# Fitting a minibinder to a ParB/Sulfiredoxin domain

The binder covered a mixed surface on its target, a ParB/Sulfiredoxin domain-containing protein. Helices, strands and loops all contributed, setting aromatic rings among acidic and basic side chains. The 89-residue minibinder met them with its third helix, the following loop, and its fifth helix and tail.

Target sequence: MEEEDNSLLDLRPVLIHIDCLKEHEECDPDYLEELLEKIVKDGELKRPIIVDSRTMIILDGHHRFLCIKKLGKRYIPAYLIDYSRPEIEVCSWNNTETITKEMVIEAALTGKKFPPKSTKHMVKIGGELYHITYIEKEHPYPLHAIP

Starting binder: QNAYLGAKTRKAQRRFLKNLLRGLRERYESGEISAKEAREIMYDIYRIAVAYGFPIEQQVDIVMEVFPGADREAVRALLEELLEEYARE

Here is the predicted structure of the unmutated complex.
């Protein structure tokens, strides 16, 4: 009998070189500008992004990624998770579309990215379904601490 | 700022959230704060609920306990909007 793995609740961020990361979704340029101003005003990145440990595909945090890149940083704080885990699910923010993990991976590998606000990543923990932000815990990094 | 971290049980966490919501309700109903300010405070409470790990339906339940006259679907829609904002940050 296999014990339930709760490692998704104990994630610790690591610094990942931005050139290793693959996007699967386009960003909204107006929102990107607003977020960049907020991050600069705060002087820190409050929430590390979520990245698939196998493919280096960004699962959540495309706007944060582009903001850090625009600030000239070489690295970004990220939580690494194994996207193949069955606890991780994806659907559409627009419930009229079907989105699968295979489609997300294909988008990232081909560069044919989804429009902004398309993919909604969920995680099942203890039989309850949460948006992936549940495991995307705040762990502020001062901008000067991000190389 | 991180006073919410002292609430270690689900019961204590629900109580902490309800106290914050009651404070929000009282300040808004008295005219101390505007609707815009109330929404900003509601977003802060939402972030704490996420940190505690409450799924949306449980958050709806908690809000309805403090605002029993509210439309449950409207409460859910508001929380979904706040989720969307938080996910994009």
């Amino acid at each position: 009998m296999e014990e339930e793995d709760n490692s998704l609740l104990d994630l610790r961020p690591v610094l990942i070189h931005i050139d290793c990361l693959k996007e699967h979704e386009e960003c909204d340029p107006d929102y990107l500008e607003e977020l960049l101003e907020k991050i600069v005003k705060d002087g820190e990145l409050k929430r590390p992004i979520i990245v698939d440990s196998r493919t280096m595909i960004i699962l959540d945090g495309h706007h944060r990624f582009l903001c850090i890149k625009k600030l000239g940083k070489r690295y970004i704080p990220a939580y690494l998770i194994d996207y193949s885990r069955p606890e991780i699910e994806v659907c559409s923010w627009n419930n009229t579309e079907t989105i699968t993990k295979e489609m997300v991976i294909e988008a990232a590998l081909t560069g044919k990215k989804f429009p902004p606000k398309s993919t909604k990543h969920m995680v099942k923990i203890g039989g309850e379904l949460y948006h992936i932000t549940y495991i995307e815990k705040e762990h502020p990094y001062p901008l000067h601490a991000i190389p | 700022q991180n006073a919410y971290l002292g609430a270690k049980t689900r019961k204590a966490q629900r109580r902490f959230l309800k106290n914050l919501l009651r404070g929000l309700r009282e300040r808004y109903e008295s005219g101390e704060i505007s609707a815009k300010e109330a929404r900003e405070i509601m977003y802060d409470i939402y972030r704490i609920a996420v940190a505690y790990g409450f799924p949306i339906e449980q958050q709806v339940d908690i809000v309805m306990e403090v605002f029993p006259g509210a439309d449950r679907e409207a409460v859910r829609a508001l929380l979904e909007e706040l989720l969307e904002e938080y996910a994009r940050e």

Every structure and binding effect here came from computation, not measurement. Each mutant was made from the best design so far, called the parent.

## The central loop and the fifth helix

The first mutation was P55S, at a binder loop proline that rested against target Y130. The mutant's predicted grip tightened, and it became the parent. Serine kept that contact, while binder Y86 gained a hydrogen bond to target E138 and binder G53 lost its backbone bond to Y130. A more flexible loop may have let the binder settle differently.

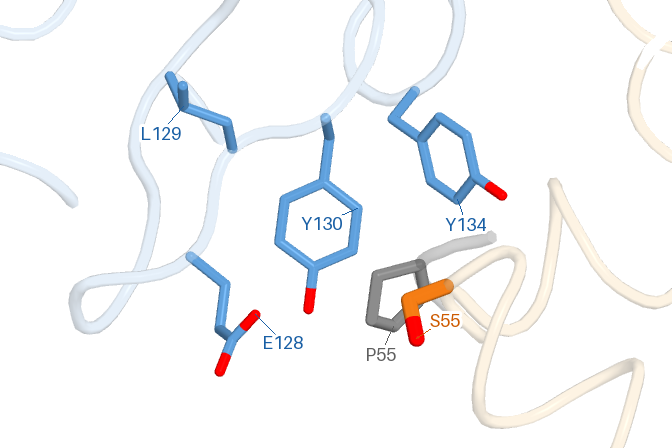
P55S near target Y130 and Y134, with the old side chain in gray, the new one in orange and target residues in blue. Only one of the repeated predictions is pictured each time, with dashes for its possible hydrogen bonds; the discussion ignores those that don't recur across predictions.

L83F replaced a fifth-helix leucine lying against target H131. The computed verdict was an improved binder, and the mutation was kept. Phenylalanine touched both H131 and target W93, probably because its broad ring could span these aromatic neighbors. Binder E89 also gained a salt bridge to target R47, though binder S55 came off Y130 and binder E84 off W93.

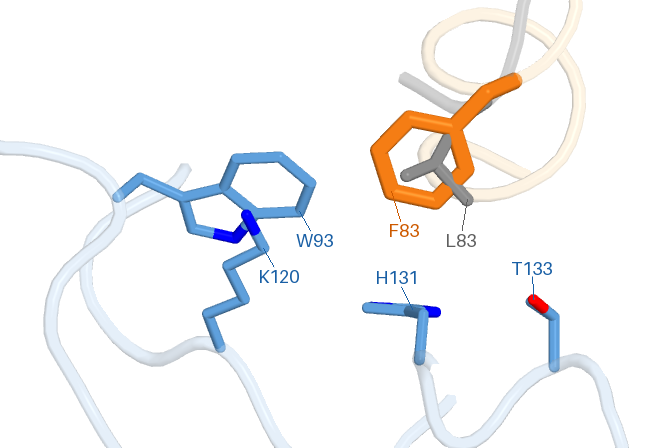
L83F beside target W93, K120, H131 and T133.

## The outskirts and the loop backbone

N2S and D44K changed first- and third-helix residues with no steady target contact. Predicted binding was stronger than the parent's, so both were carried forward. Neither new residue engaged the target, and the contacts left the gain unexplained.

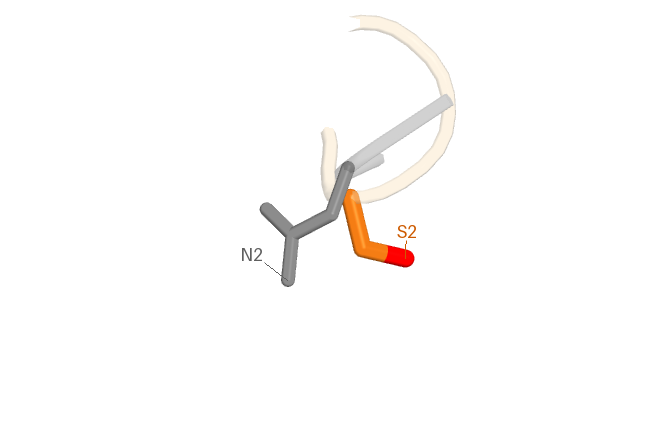
N2S, with no target residue close enough to draw.

G6L altered a first-helix glycine without lasting target contact, and F54R a loop residue whose backbone hydrogen-bonded to target Y134. The pair was likely a wash for predicted binding, and the parent stayed. Leucine found no partner, while arginine kept the backbone bond, which needs no particular side chain. Binder R47 also came near the like-charged target K38.

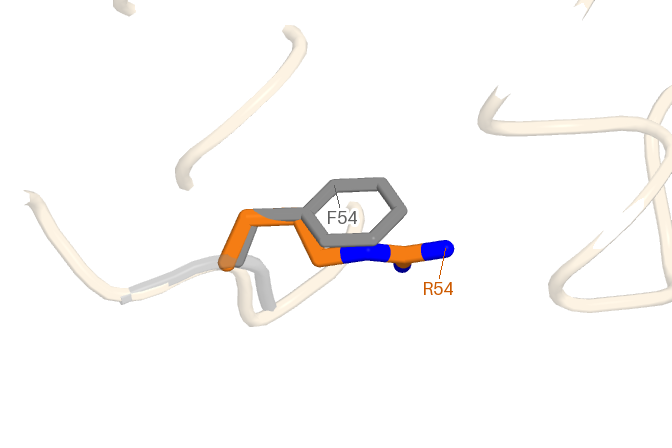
F54R, with no target residue within drawing range.

## Around target E138 and the binder's tail

R47M removed the binder's third-helix salt bridge to target E138, while Q59Y replaced a fourth-helix glutamine that grazed target Y134. Introducing both gave far looser predicted binding, and they were dropped. The mutant had no reliable modelled placement. Methionine cannot pair with glutamate's charge, but the bulky tyrosine could also have been responsible.

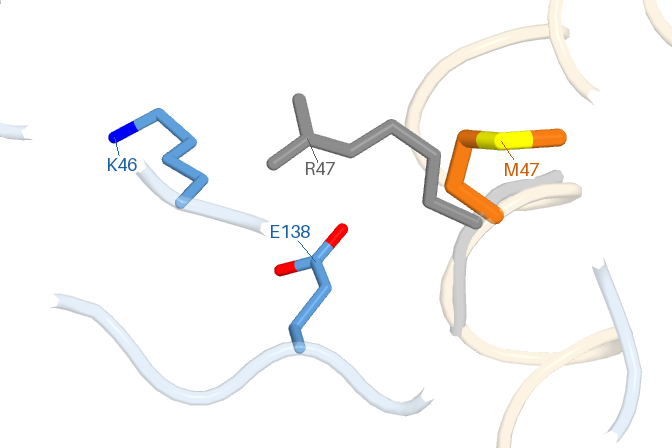
R47M laid onto the parent's pose, near target K46 and E138.

F54R, at the backbone link to target Y134, was next paired with R88L. Binder R88, in the fifth helix, lay against target Y31 and made a backbone hydrogen bond to target H63. With these in place, the binder was predicted to underperform the parent, which stood. The Y134 link survived, and leucine still touched Y31, but its backbone now bonded there instead of to H63. Binder E89 also bonded to Y31, losing target L35 and its salt bridge to target R47. Since F54R had appeared in a neutral pair, R88L was the likelier cause, perhaps by shifting the tail.

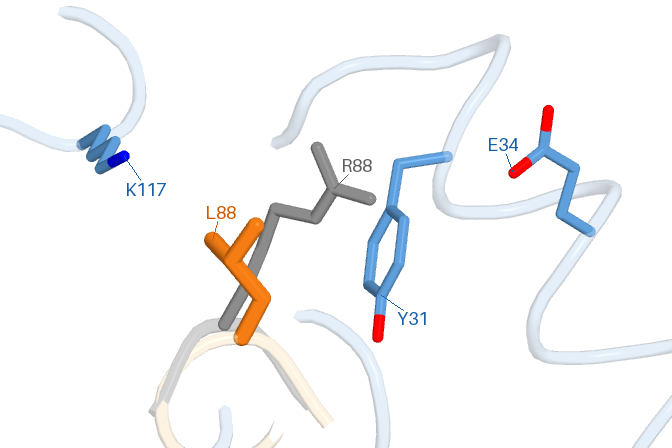
R88L near target Y31, E34 and K117.

Another mutant combined I45V, A51N and F54R. In the binder's third helix, I45 had no steady target contact and A51 only brushed target K137, while F54 made the backbone link to Y134. The computed grip tightened, and this became the parent. V45 made no lasting contact and R54 kept its link. N51 hydrogen-bonded through its backbone to K137, lay against target E138 and bonded to that residue's backbone. Binder Y4 also replaced Y86 as a hydrogen-bond partner of E138. Asparagine's amide suits exposed backbone, making A51N a plausible contributor, though it was never tested alone.

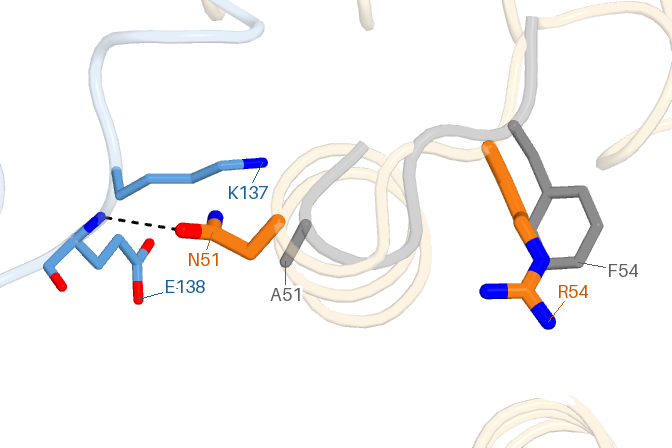
A51N and F54R, with target K137 and E138.

E89V changed the binder's terminal glutamate, which touched target L35, formed a salt bridge with target R47 and bonded through its backbone to target R64. The prediction was a severely impaired binder, and the mutation was discarded. Valine made backbone bonds to target Y31 and R64 but lost both L35 and the salt bridge. This basic patch apparently called for an acidic side chain with some reach.

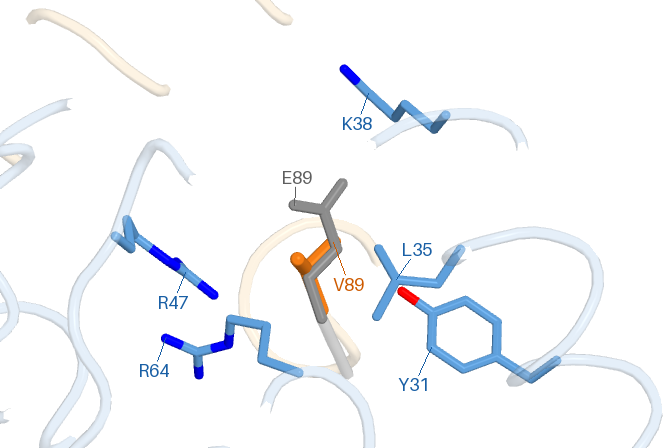
E89V among target Y31, L35, K38, R47 and R64.

## The fifth helix, the third helix and their neighbors

Y86Q replaced a binder tyrosine that lay against target R47 and T133 and hydrogen-bonded to R47 through both backbone and side chain. Binding was computed to be far weaker than the parent's, and tyrosine stayed. No dependable bound arrangement emerged. Glutamine can hydrogen-bond, but probably could not replace a flat ring resting against arginine.

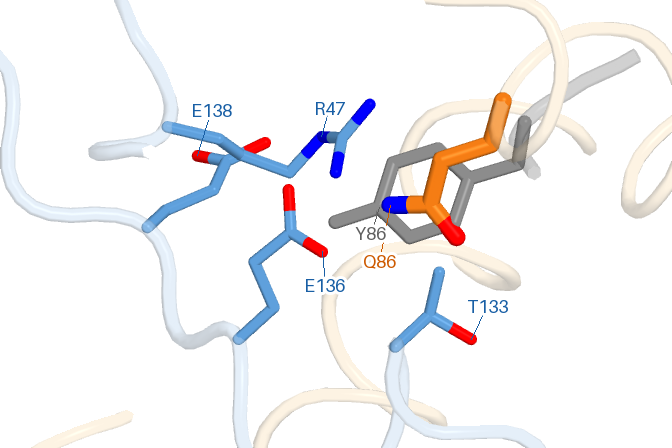
Y86Q near target R47, T133, E136 and E138.

E84L took away a fifth-helix glutamate that formed a salt bridge with target K117. In the models it was likely a wash, and it was not adopted. Leucine settled against target W93, so a hydrophobic contact may have offset the lost charge pair.

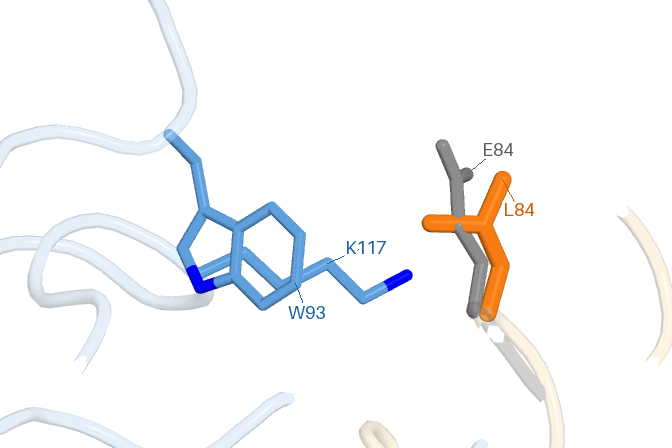
E84L with target W93 and K117.

V50K, R54F and F83E came together. Binder V50, in the third helix, rested on target Y134, R54 made the backbone link to it, and F83 spanned target W93 and H131. Introducing them loosened predicted binding greatly, so the parent remained. K50 touched Y134 and target T133, bonding to the latter's backbone, and F54 kept the link, but E83 held only H131. Binder N51 lost its bonds to target K137 and E138, and binder Y4 its bond to E138. New contacts from binder S55, Q59 and E84 evidently did not compensate. Trading an aromatic ring for a charge beside W93 plausibly hurt, although no mutation was isolated.

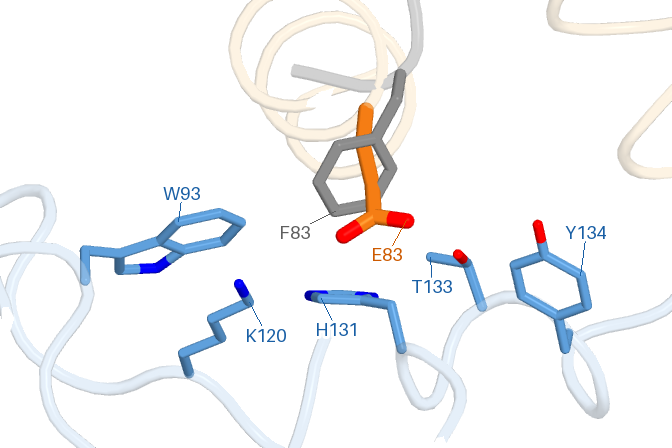
F83E beside target W93, K120, H131, T133 and Y134.

F83H, Y86W and A87H reworked the fifth helix, where binder F83 touched target W93 and H131, Y86 held target R47 and T133, and A87 lay against W93. With all three in place, the binder was predicted to fall far short of the parent and was set aside. Its position on the target was uncertain. Larger rings at 86 and 87 may have crowded the interface, or histidine may have been too polar at 83.

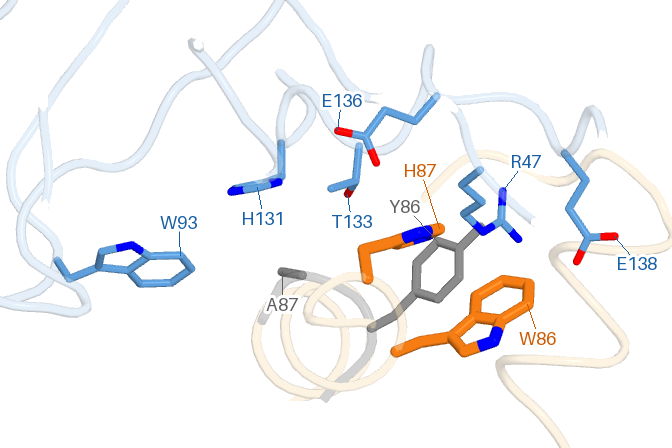
Y86W and A87H near target R47, W93, H131 and T133.

A35E, at a third-helix position with no steady target contact, was combined with E84L, at the salt bridge to target K117. The modelled grip neither tightened nor loosened, leaving the parent unchanged. E35 found no partner and L84 again met target W93, consistent with the earlier even trade.

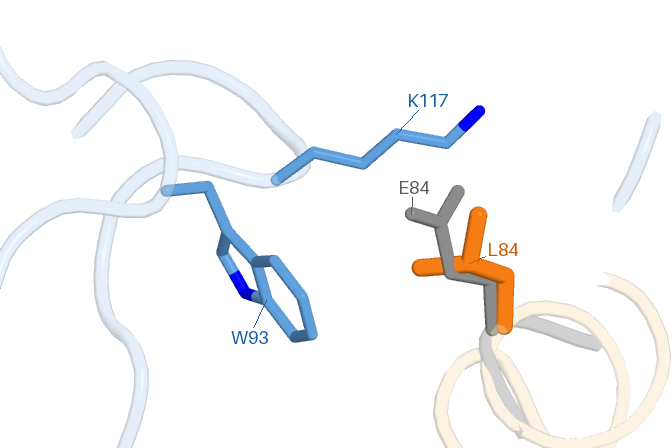
E84L, from the mutant also carrying A35E, with target W93 and K117.

## The loop region and outer positions

R47N, G53D and S55Q changed the binder arginine paired with target E138 and two loop residues. G53 skimmed target Y134 and K137, while S55 skimmed Y130 and Y134. The computed verdict was a greatly impaired binder, which was not kept. It lacked a trustworthy placement. As with R47M, losing the positive charge was a reasonable suspect, but replacing glycine could also have strained the loop.

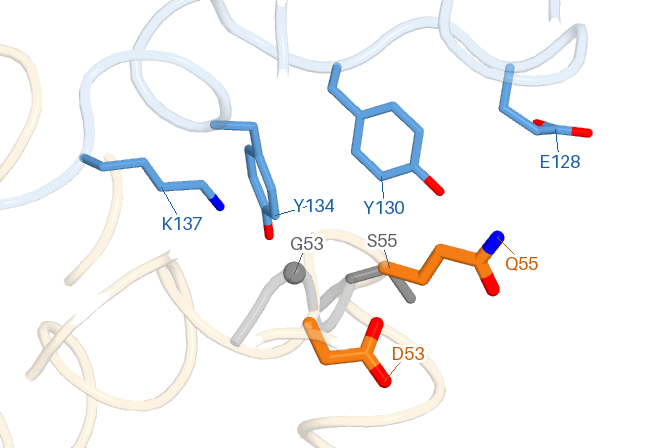
G53D and S55Q laid onto the parent's pose, near target E128, Y130, Y134 and K137.

A35E was then tried alone, at the third-helix alanine that had no lasting target contact. Predicted binding was on par with the parent's, and alanine was retained. The glutamate engaged nothing on the target, which probably explains the indifference, although binder E89 added a backbone bond to target Y31.

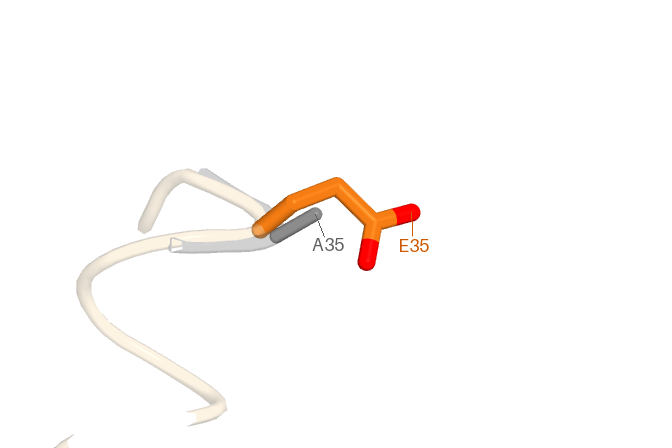
A35E, with no target residue near enough to show.

E57K reversed the charge of a fourth-helix residue without a steady target partner. This too was likely a wash in the predictions, and the parent stood. Lysine made no lasting contact either, and binder R47 drew near the like-charged target K46 at no apparent cost.

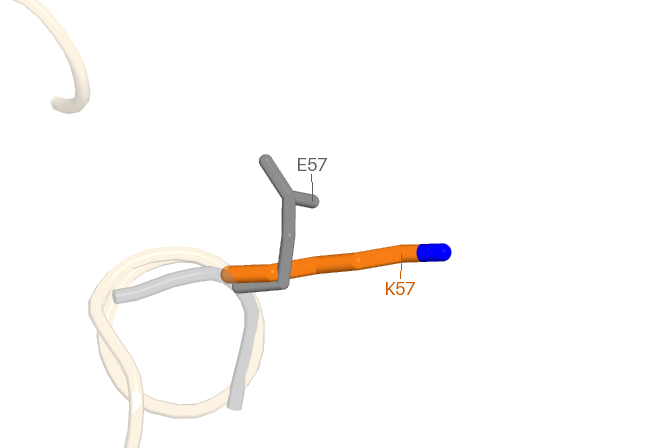
E57K, with no target residue close enough to appear.

## What this target wants

The best design carried N2S, D44K, I45V, A51N, F54R, P55S and L83F. It was predicted to bind far better than the starting binder, with a confidently modelled interface.

Final binder: QSAYLGAKTRKAQRRFLKNLLRGLRERYESGEISAKEAREIMYKVYRIAVNYGRSIEQQVDIVMEVFPGADREAVRALLEELFEEYARE

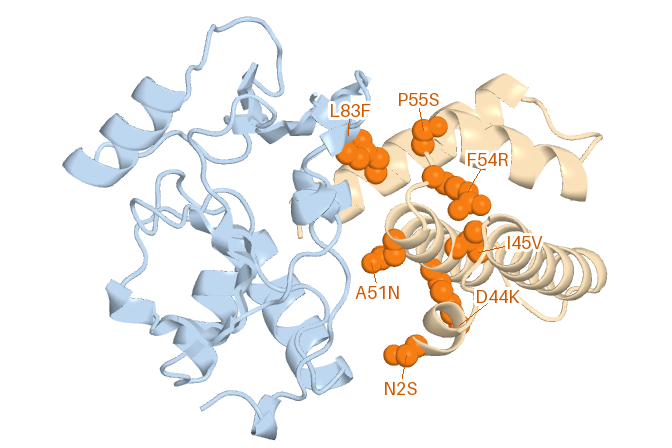
The final complex, with the target in pale blue, the binder in pale orange and side chains that differ from the start as orange spheres.

The predictions favored phenylalanine at binder position 83 across target W93 and H131, tyrosine at 86 against target R47 and T133, and glutamate at 89 to pair with that same arginine. Serine was preferred to proline at 55, while 84 accepted either glutamate for target K117 or leucine for W93.

Evidence from combined mutations was less direct. It favored binder R47 opposite target E138, N51 along the target's K137 and E138 backbone, V50 against Y134, a small A87 beside W93, and R88 reaching Y31 and D28. Position 54 bonded through its backbone with either side chain tried.

The predictions argued most clearly against removing the ring at binder position 86 or the acidic side chain at 89. More tentatively, they discouraged neutralizing binder R47, placing a charge at 83 or adding bulk at 86 and 87.